User: The target is an AlpA family transcriptional regulator from Alphaproteobacteria, possibly a single domain of it: MDHYSSADDQFLPARKVWERYGVTSMTLHRWLADTAKDFPAPHYIAKRRYWRLADLIAWEQARPRKAA

The starting binder is a nanobody: ELQLVESGGGLVQAGGSLTVSCAASGRTSSIDYMGWSRQAPGKERELVAGIDRDGDAYYADTVKGRFTISRDNAKNTLYLQMNSLKPEDTAMYYCAAFRIDSNGDELVYWGQGTQVTVSG

Computed backbone of the complex, before any changes:
């Protein structure tokens, strides 16, 4: 377990997030509207969306793969 | 810079219909997709609908079948037609525009919001 790594402090910009899951920016946006998906909410900083990497990892562990 | 201005909010009876609009100005040719979000008092902002550059739309489950998103690219205007309105649709409705810059990074622009109140 790498709980002290910079992963808890790492934020991924939106592009890195949709690339991580092999989807488009629009698909990522659709995930945020889908309550059954329970995808982590972004943080908005200076007109950009960011996700905490730790939140993404937690979501991945709770779900086997992104939904199609 | 890109600016978004919502309009068309108001008071409507349950079961009624209302259209809200979002006029985009400034660097509008750089918009990749747009959408609507809403926030009710005491609740988190939720995505309602989105539409991409090709016109492909999606909707939150809570509004699917009742709301229709559309845009007029010539006027740089986004619309949300809301039918069969319910009191739980009461919220501030925000327009958002998303632009992918030359580095492939996303920029998000928000309007000020327009209030929709459904009584009934």
């Amino acid at each position: 377990m790498d709980h002290y790594s910079s992963a808890d402090d790492q934020f991924l910009p939106a592009r890195k997030v949709w690339e991580r899951y092999g989807v488009t920016s629009m698909t990522l946006h659709r995930w945020l509207a889908d309550t059954a998906k329970d995808f982590p909410a972004p943080h908005y900083i200076a007109k950009r969306r960011y996700w905490r990497l730790a939140d993404l990892i937690a979501w991945e562990q709770a779900r086997p793969r992104k939904a199609a | 810079e890109l600016q978004l201005v919502e309009s068309g909010g108001g008071l409507v009876q349950a079961g009624g219909s209302l259209t809200v609009s979002c006029a985009a100005s400034g660097r509008t040719s750089s918009i990749d997709y747009m959408g609507w979000s809403r926030q009710a008092p005491g609740k988190e902002r939720e995505l309602v609908a989105g539409i991409d550059r090709d016109g492909d739309a999606y909707y939150a489950d809570t509004v699917k079948g009742r709301f229709t998103i559309s845009r007029d690219n010539a006027k740089n205007t986004l619309y949300l037609q809301m039918n069969s309105l319910k009191p739980e649709d009461t919220a501030m409705y925000y327009c958002a525009a998303f632009r992918i810059d030359s580095n492939g990074d996303e920029l998000v622009y928000w309007g000020q919001g327009t209030q929709v109140t459904v009584s009934g």

Where do they meet?

Reply: The site spans helical target residues, including Arg15, Trp18, Met26, His29 and Arg30, and a strand and loop region bearing Tyr44, Lys47, Arg48 and Arg49. The binder covers this positively charged surface with its three CDR loops and some framework. Numbering is sequential along each chain and follows no antibody scheme. Every structure and binding effect described here is computed rather than measured.

User: Call the best design so far the template. Could the binder change Glu106Gly weaken the interaction?

Reply: Yes, it is predicted to weaken it greatly. In CDR3, Glu106 rests against target Ala14 and Trp18, hydrogen-bonds to Ser25 and forms a salt bridge with Arg49. Glycine has no side chain to do any of this, and the mutant cannot be placed reliably.

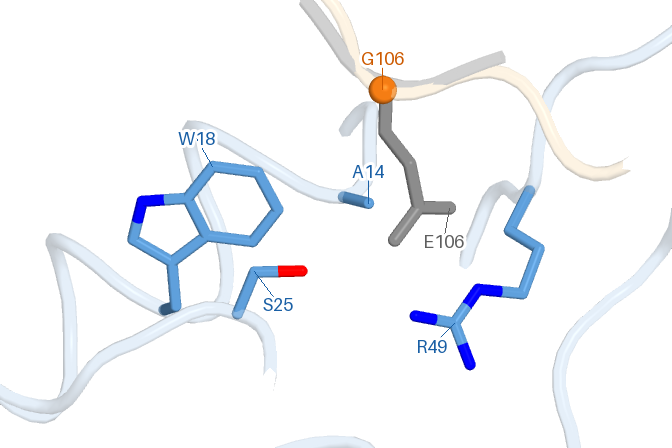
Glu106Gly is overlaid on the template's pose near target Ala14, Trp18, Ser25 and Arg49, with the old side chain gray, the new residue orange and target residues blue. In every panel, a dashed line is a polar contact in that particular model; the text goes by what most predictions agree on, which may be fewer bonds.

User: Describe how Glu106Thr affects predicted affinity.

Reply: Predicted affinity falls sharply. No trustworthy binding arrangement emerges. Threonine can hydrogen-bond, but it is short and neutral, so it probably cannot replace glutamate's pairing with target Arg49.

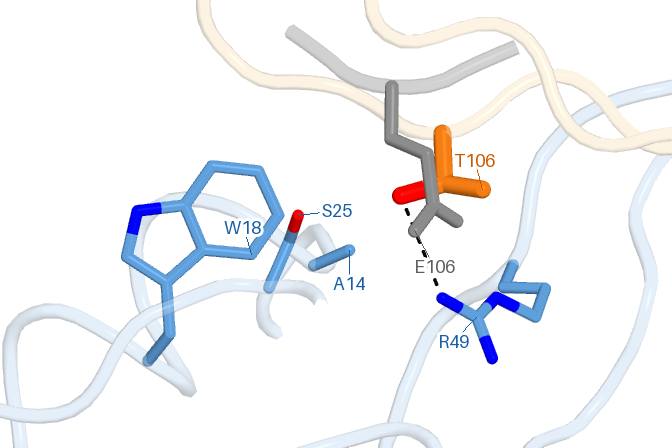
Glu106Thr is shown with target Ala14, Trp18, Ser25 and Arg49.

User: Should Glu106Phe be considered a downgrade from the template?

Reply: Yes, a large predicted downgrade. A ring might suit target Trp18, but it offers neither charge nor a hydrogen-bonding tip, and the mutant's position is uncertain. These replacements together suggest that glutamate's reach and charge matter, and Glu106 stays.

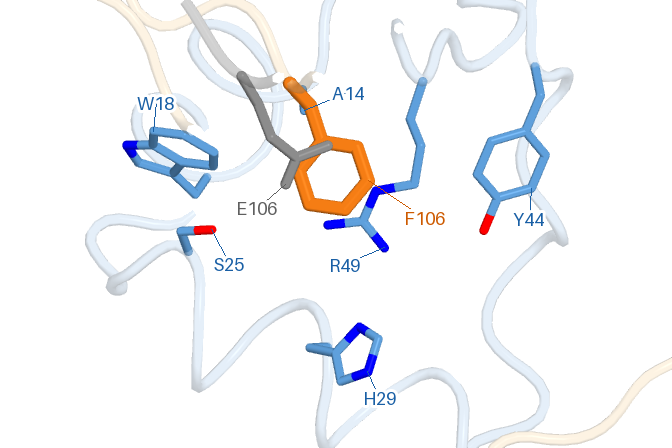
Glu106Phe is overlaid on the template's pose near target Trp18, Ser25, His29 and Arg49.

User: Could Asp105Leu weaken the interaction?

Reply: Yes, weaker binding is predicted. Asp105 in CDR3 forms a salt bridge with target Arg15, which leucine cannot make. Losing it is a plausible cause, although the mutant's own contacts are unresolved.

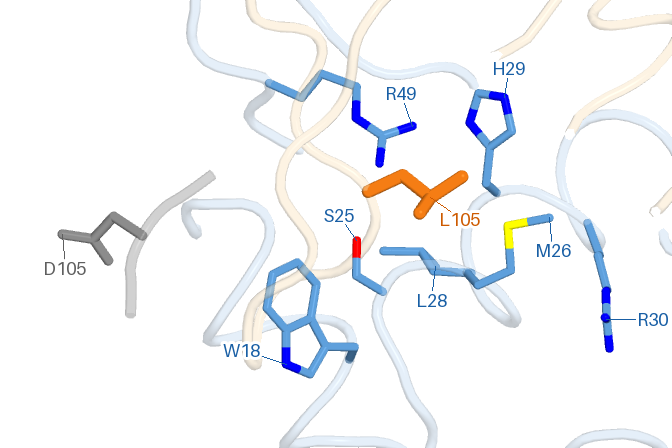
Asp105Leu is overlaid on the template's pose, with target Trp18, Met26, His29 and Arg49 among the residues drawn.

User: What happens to predicted affinity with Gly50Tyr?

Reply: It falls. Gly50 in CDR2 only grazes target Met26. A bulky ring may crowd that part of the interface, but there is no dependable model of the complex to confirm it. The starting design remains the template.

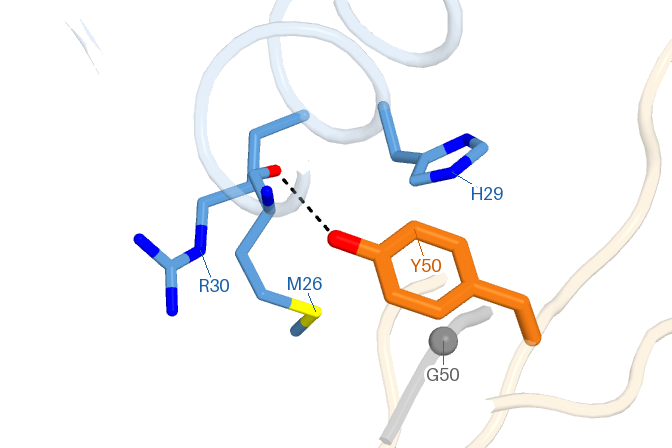
Gly50Tyr is shown with target Met26, His29 and Arg30.

User: Is Tyr58Phe a downgrade?

Reply: No, a predicted upgrade, and it becomes the template. In CDR2, Tyr58 lies against target Met26, His29, Arg30 and Ala33 and hydrogen-bonds to His29. Phenylalanine, lacking the hydroxyl, keeps the contacts with Arg30 and Ala33, while His29 bonds to binder Glu106 instead.

Binder Tyr33 also loses its hydrogen bonds to target Ser25 and Arg49, and binder Leu47 loses touch with His29. A less polar ring may suit this helix, but the contacts alone do not explain the gain.

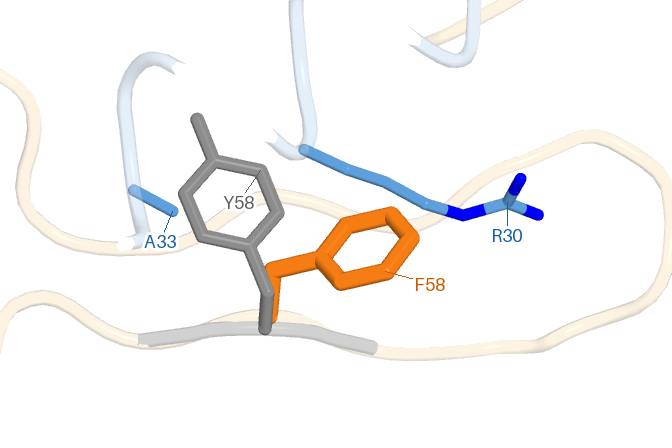
Tyr58Phe is shown beside target Arg30 and Ala33, with the earlier binder overlaid on the new pose.

User: Could Asp52Ser weaken the interaction?

Reply: Unlikely; predicted binding stays similar. In the current template, Asp52 of CDR2 touches target Met26 and pairs with Arg30. Serine keeps only the Met26 contact, and the bond from binder Glu106 to target His29 also goes. The salt bridge seems dispensable, but with nothing gained, Asp52 stays.

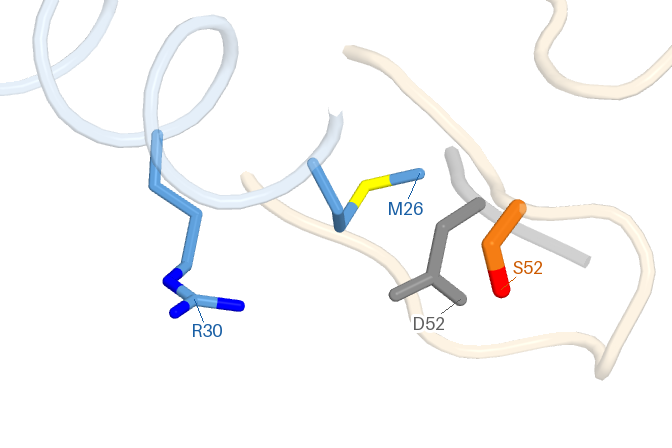
Asp52Ser is shown with target Met26 and Arg30.

User: Describe the effect of Phe98Leu on predicted affinity.

Reply: It drops steeply. Phe98 in CDR3 sits against target His29 and Arg49, whose flat side-chain groups both suit an aromatic partner. The leucine mutant has no reliable placement, which suggests that a smaller, nonaromatic hydrophobe is not enough.

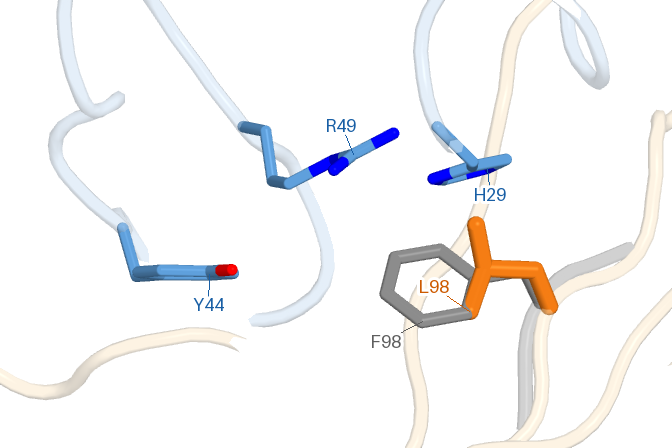
Phe98Leu is shown with target His29, Tyr44 and Arg49.

User: Would Phe58His count as a downgrade?

Reply: No, essentially a lateral move in the predictions. Where phenylalanine touches target Arg30 and Ala33, histidine touches Met26, His29 and Arg30. It also hydrogen-bonds to His29, which loses its bond to binder Glu106. Another aromatic ring apparently serves about as well, and the template keeps Phe58.

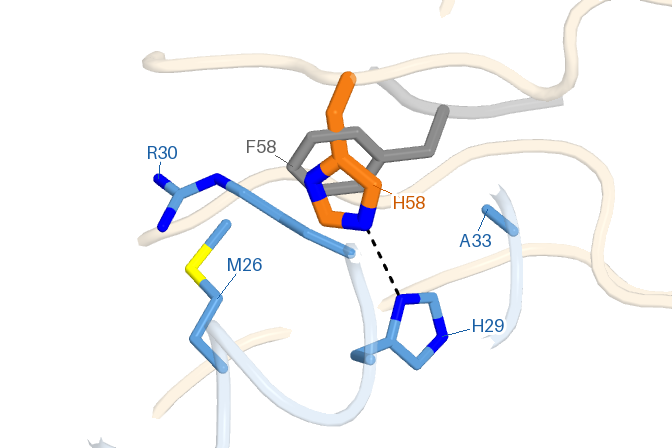
Phe58His is shown with target Met26, His29, Arg30 and Ala33.

User: Could Tyr33Gln weaken the interaction?

Reply: Yes, it is expected to. Binder Tyr33, in CDR1, leans on target Met26 and His29. Glutamine keeps both contacts and adds hydrogen bonds to Ser25 and His29, while binder Glu106 loses its bond to Ser25. Binder Leu47 shifts from target Leu32 and Ala33 to His29, and binder Ala60 meets target Ala33. The new bonds may not repay the cost of stripping water from a polar amide.

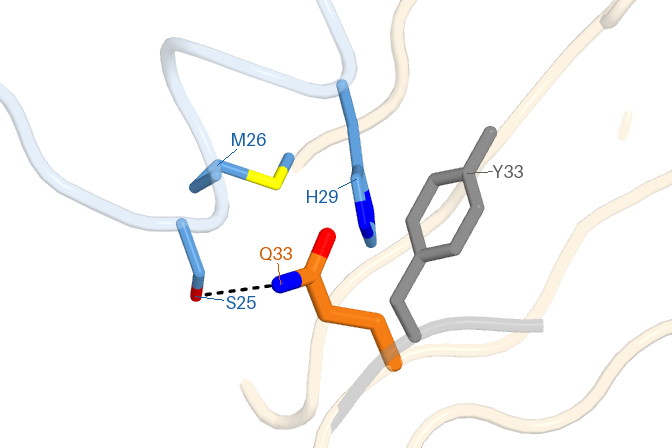
Tyr33Gln is shown with target Ser25, Met26 and His29.

User: How does predicted affinity respond to Tyr33Val?

Reply: It rises, and this mutant becomes the template. Valine keeps tyrosine's contact with target His29 but gives up Met26, and binder Glu106 loses its hydrogen bonds to target Ser25 and His29. Those losses do not account for an improvement. Possibly a compact, nonpolar side chain fits beside His29 more easily than tyrosine or glutamine.

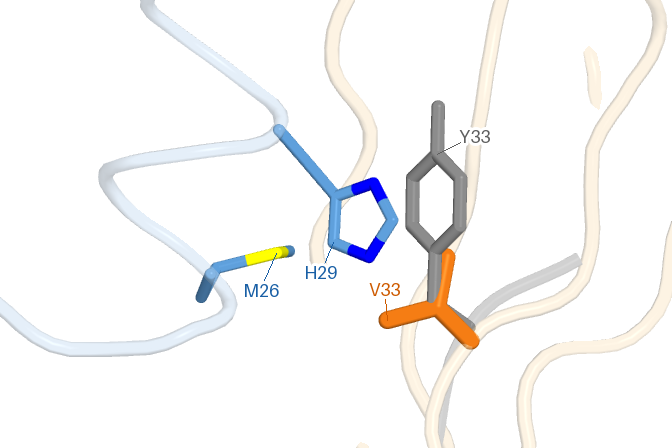
Tyr33Val is shown with target Met26 and His29.

User: Should Phe58Pro be considered a downgrade?

Reply: Yes, a predicted downgrade. With Val33 in place, binder Phe58 covers target Met26, His29, Arg30 and Ala33. Proline reaches only Met26 and Arg30, and may also strain the backbone. A new salt bridge between binder Asp56 and target Arg30 evidently does not compensate.

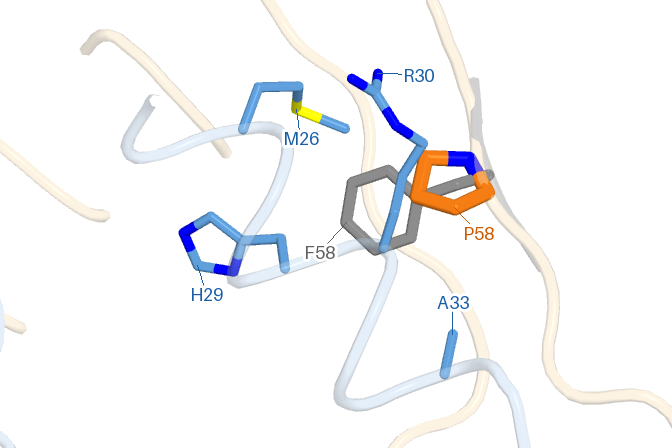
Phe58Pro is shown with target Met26, His29, Arg30 and Ala33.

User: Could Leu107Trp weaken the interaction?

Reply: Unlikely; it is predicted to strengthen it, and the change joins the template. Leu107 in CDR3 touches target Lys47 and Arg48, whereas tryptophan rests on Arg48 alone. Nearby, binder Glu106 gains a backbone hydrogen bond to Arg48, and binder Asp105 settles against target Arg15. A broad ring suits arginine's flat charged group and may help seat the loop.

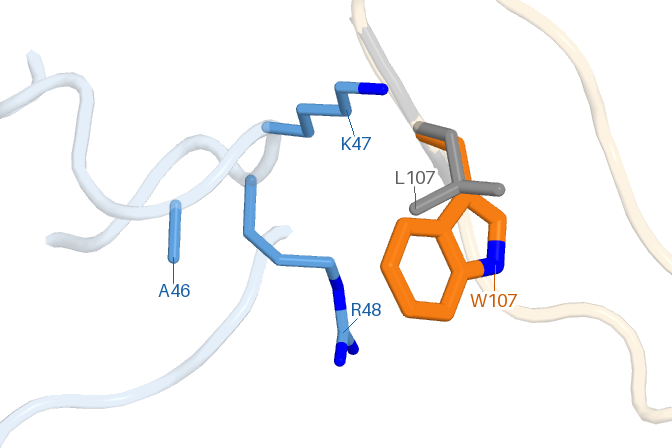
Leu107Trp is shown with target Ala46, Lys47 and Arg48.

User: Describe what Asp105Glu does to predicted affinity.

Reply: Predicted affinity holds steady. Binder Asp105 now lies against target Arg15 and forms salt bridges with both Arg15 and Arg48, and glutamate does the same. Given the leucine result, negative charge seems to matter more here than length. The template keeps Asp105.

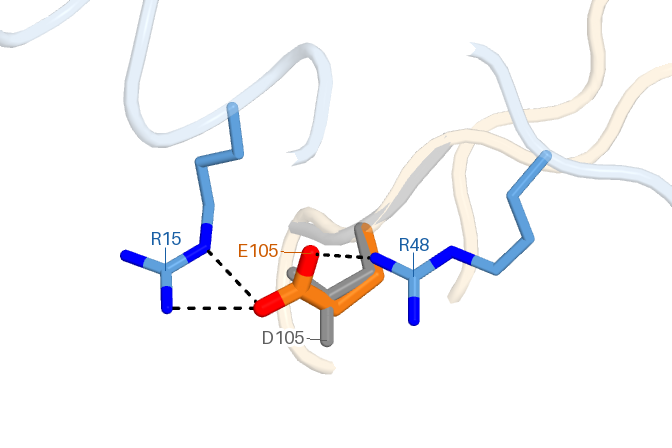
Asp105Glu is shown with target Arg15 and Arg48.

User: Is Trp107Tyr a step down from the template?

Reply: No, it is predicted to be a sideways step, so Trp107 stays. Tyrosine also rests on target Arg48. The neighboring contacts that arrived with tryptophan disappear, but binder Val108 gains packing against target Lys47 and Arg48. Either aromatic ring appears to suit this position.

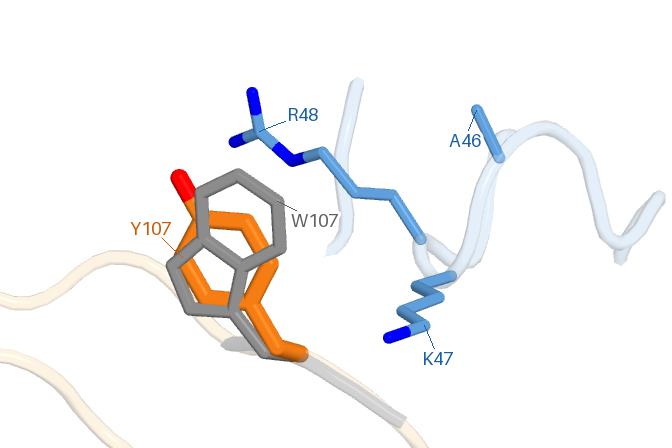
Trp107Tyr is shown with target Ala46, Lys47 and Arg48.

User: Could Phe58Ser weaken the interaction?

Reply: Yes, much weaker binding is predicted. Serine is small and polar, so it probably cannot cover the target patch of Met26, His29, Arg30 and Ala33 as phenylalanine does. How this mutant would sit on the target is unclear.

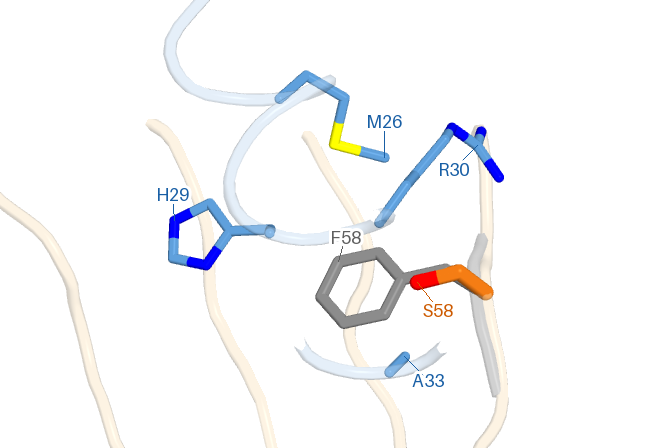
Phe58Ser is overlaid on the template's pose near target Met26, His29, Arg30 and Ala33.

User: What does Phe58Gln do to predicted affinity?

Reply: Predicted affinity falls a long way. Again, no convincing complex emerges. Glutamine is longer than serine, but flexible and without a ring. Since polar histidine is tolerated in an earlier template, the missing aromatic face is a likelier cause than polarity alone.

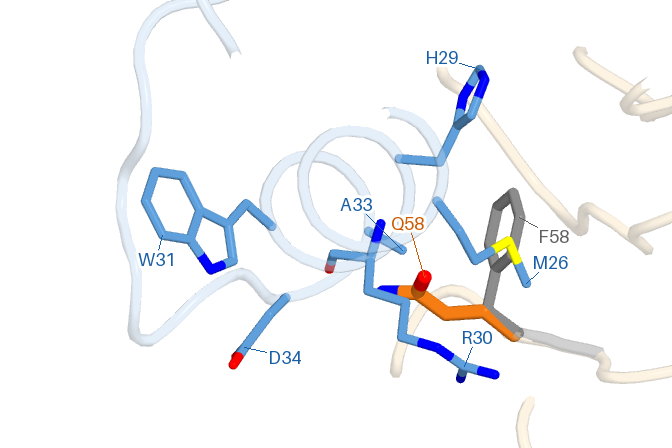
Phe58Gln is overlaid on the template's pose near target Met26, His29, Arg30 and Ala33.

User: Should Tyr109Arg be considered a downgrade?

Reply: Yes, the predictions make it a downgrade. Tyr109 in CDR3 lies against target Lys47, and arginine puts a positive charge beside that lysine. The repulsion probably outweighs new packing of binder Asp105 against target Arg48 and binder Val108 against Lys47.

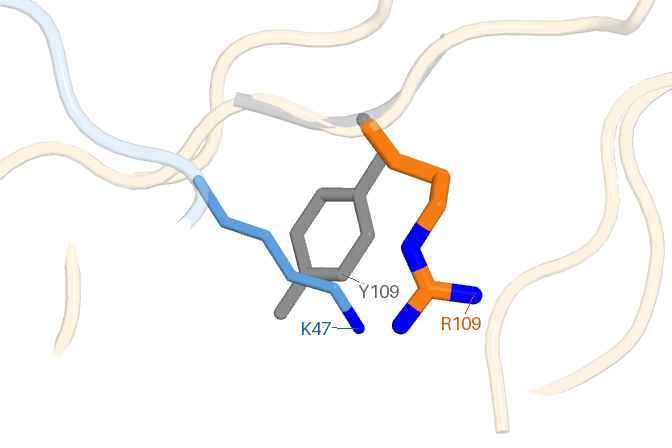
Tyr109Arg is shown with target Lys47.

User: Which design is best overall?

Reply: The Tyr33Val/Tyr58Phe/Leu107Trp mutant, which is predicted to bind far better than the start and has a confidently modelled interface. Its sequence is: ELQLVESGGGLVQAGGSLTVSCAASGRTSSIDVMGWSRQAPGKERELVAGIDRDGDAFYADTVKGRFTISRDNAKNTLYLQMNSLKPEDTAMYYCAAFRIDSNGDEWVYWGQGTQVTVSG

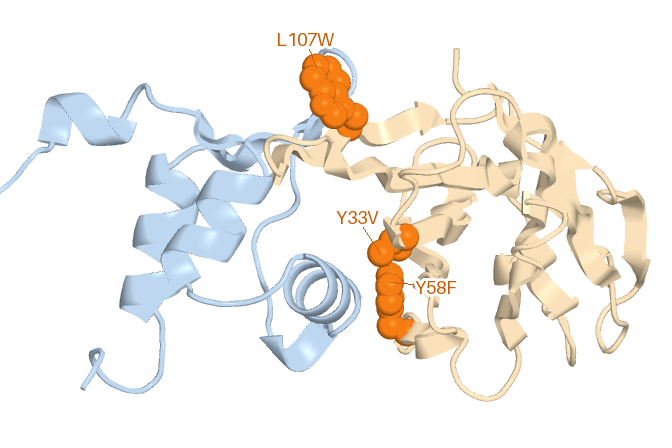
The whole complex shows the target in pale blue and the binder in pale orange, with the Tyr33Val/Tyr58Phe/Leu107Trp side chains as orange spheres.

User: What does this target want from a binder?

Reply: The predictions favor an acidic, aromatic CDR3 facing the target's basic residues: glutamate at binder position 106 for Arg49, either acid at 105 for Arg15 and Arg48, phenylalanine at 98 for His29 and Arg49, and tryptophan or tyrosine at 107 for Arg48. Along the target helix around His29, they favor phenylalanine or histidine at binder position 58 and a compact, nonpolar valine at 33.

They disfavor removing the acids at binder positions 105 and 106, losing the aromatic rings at 58 and 98, and placing a bulky tyrosine at 50, glutamine at 33 or a positive charge at 109, beside target Lys47.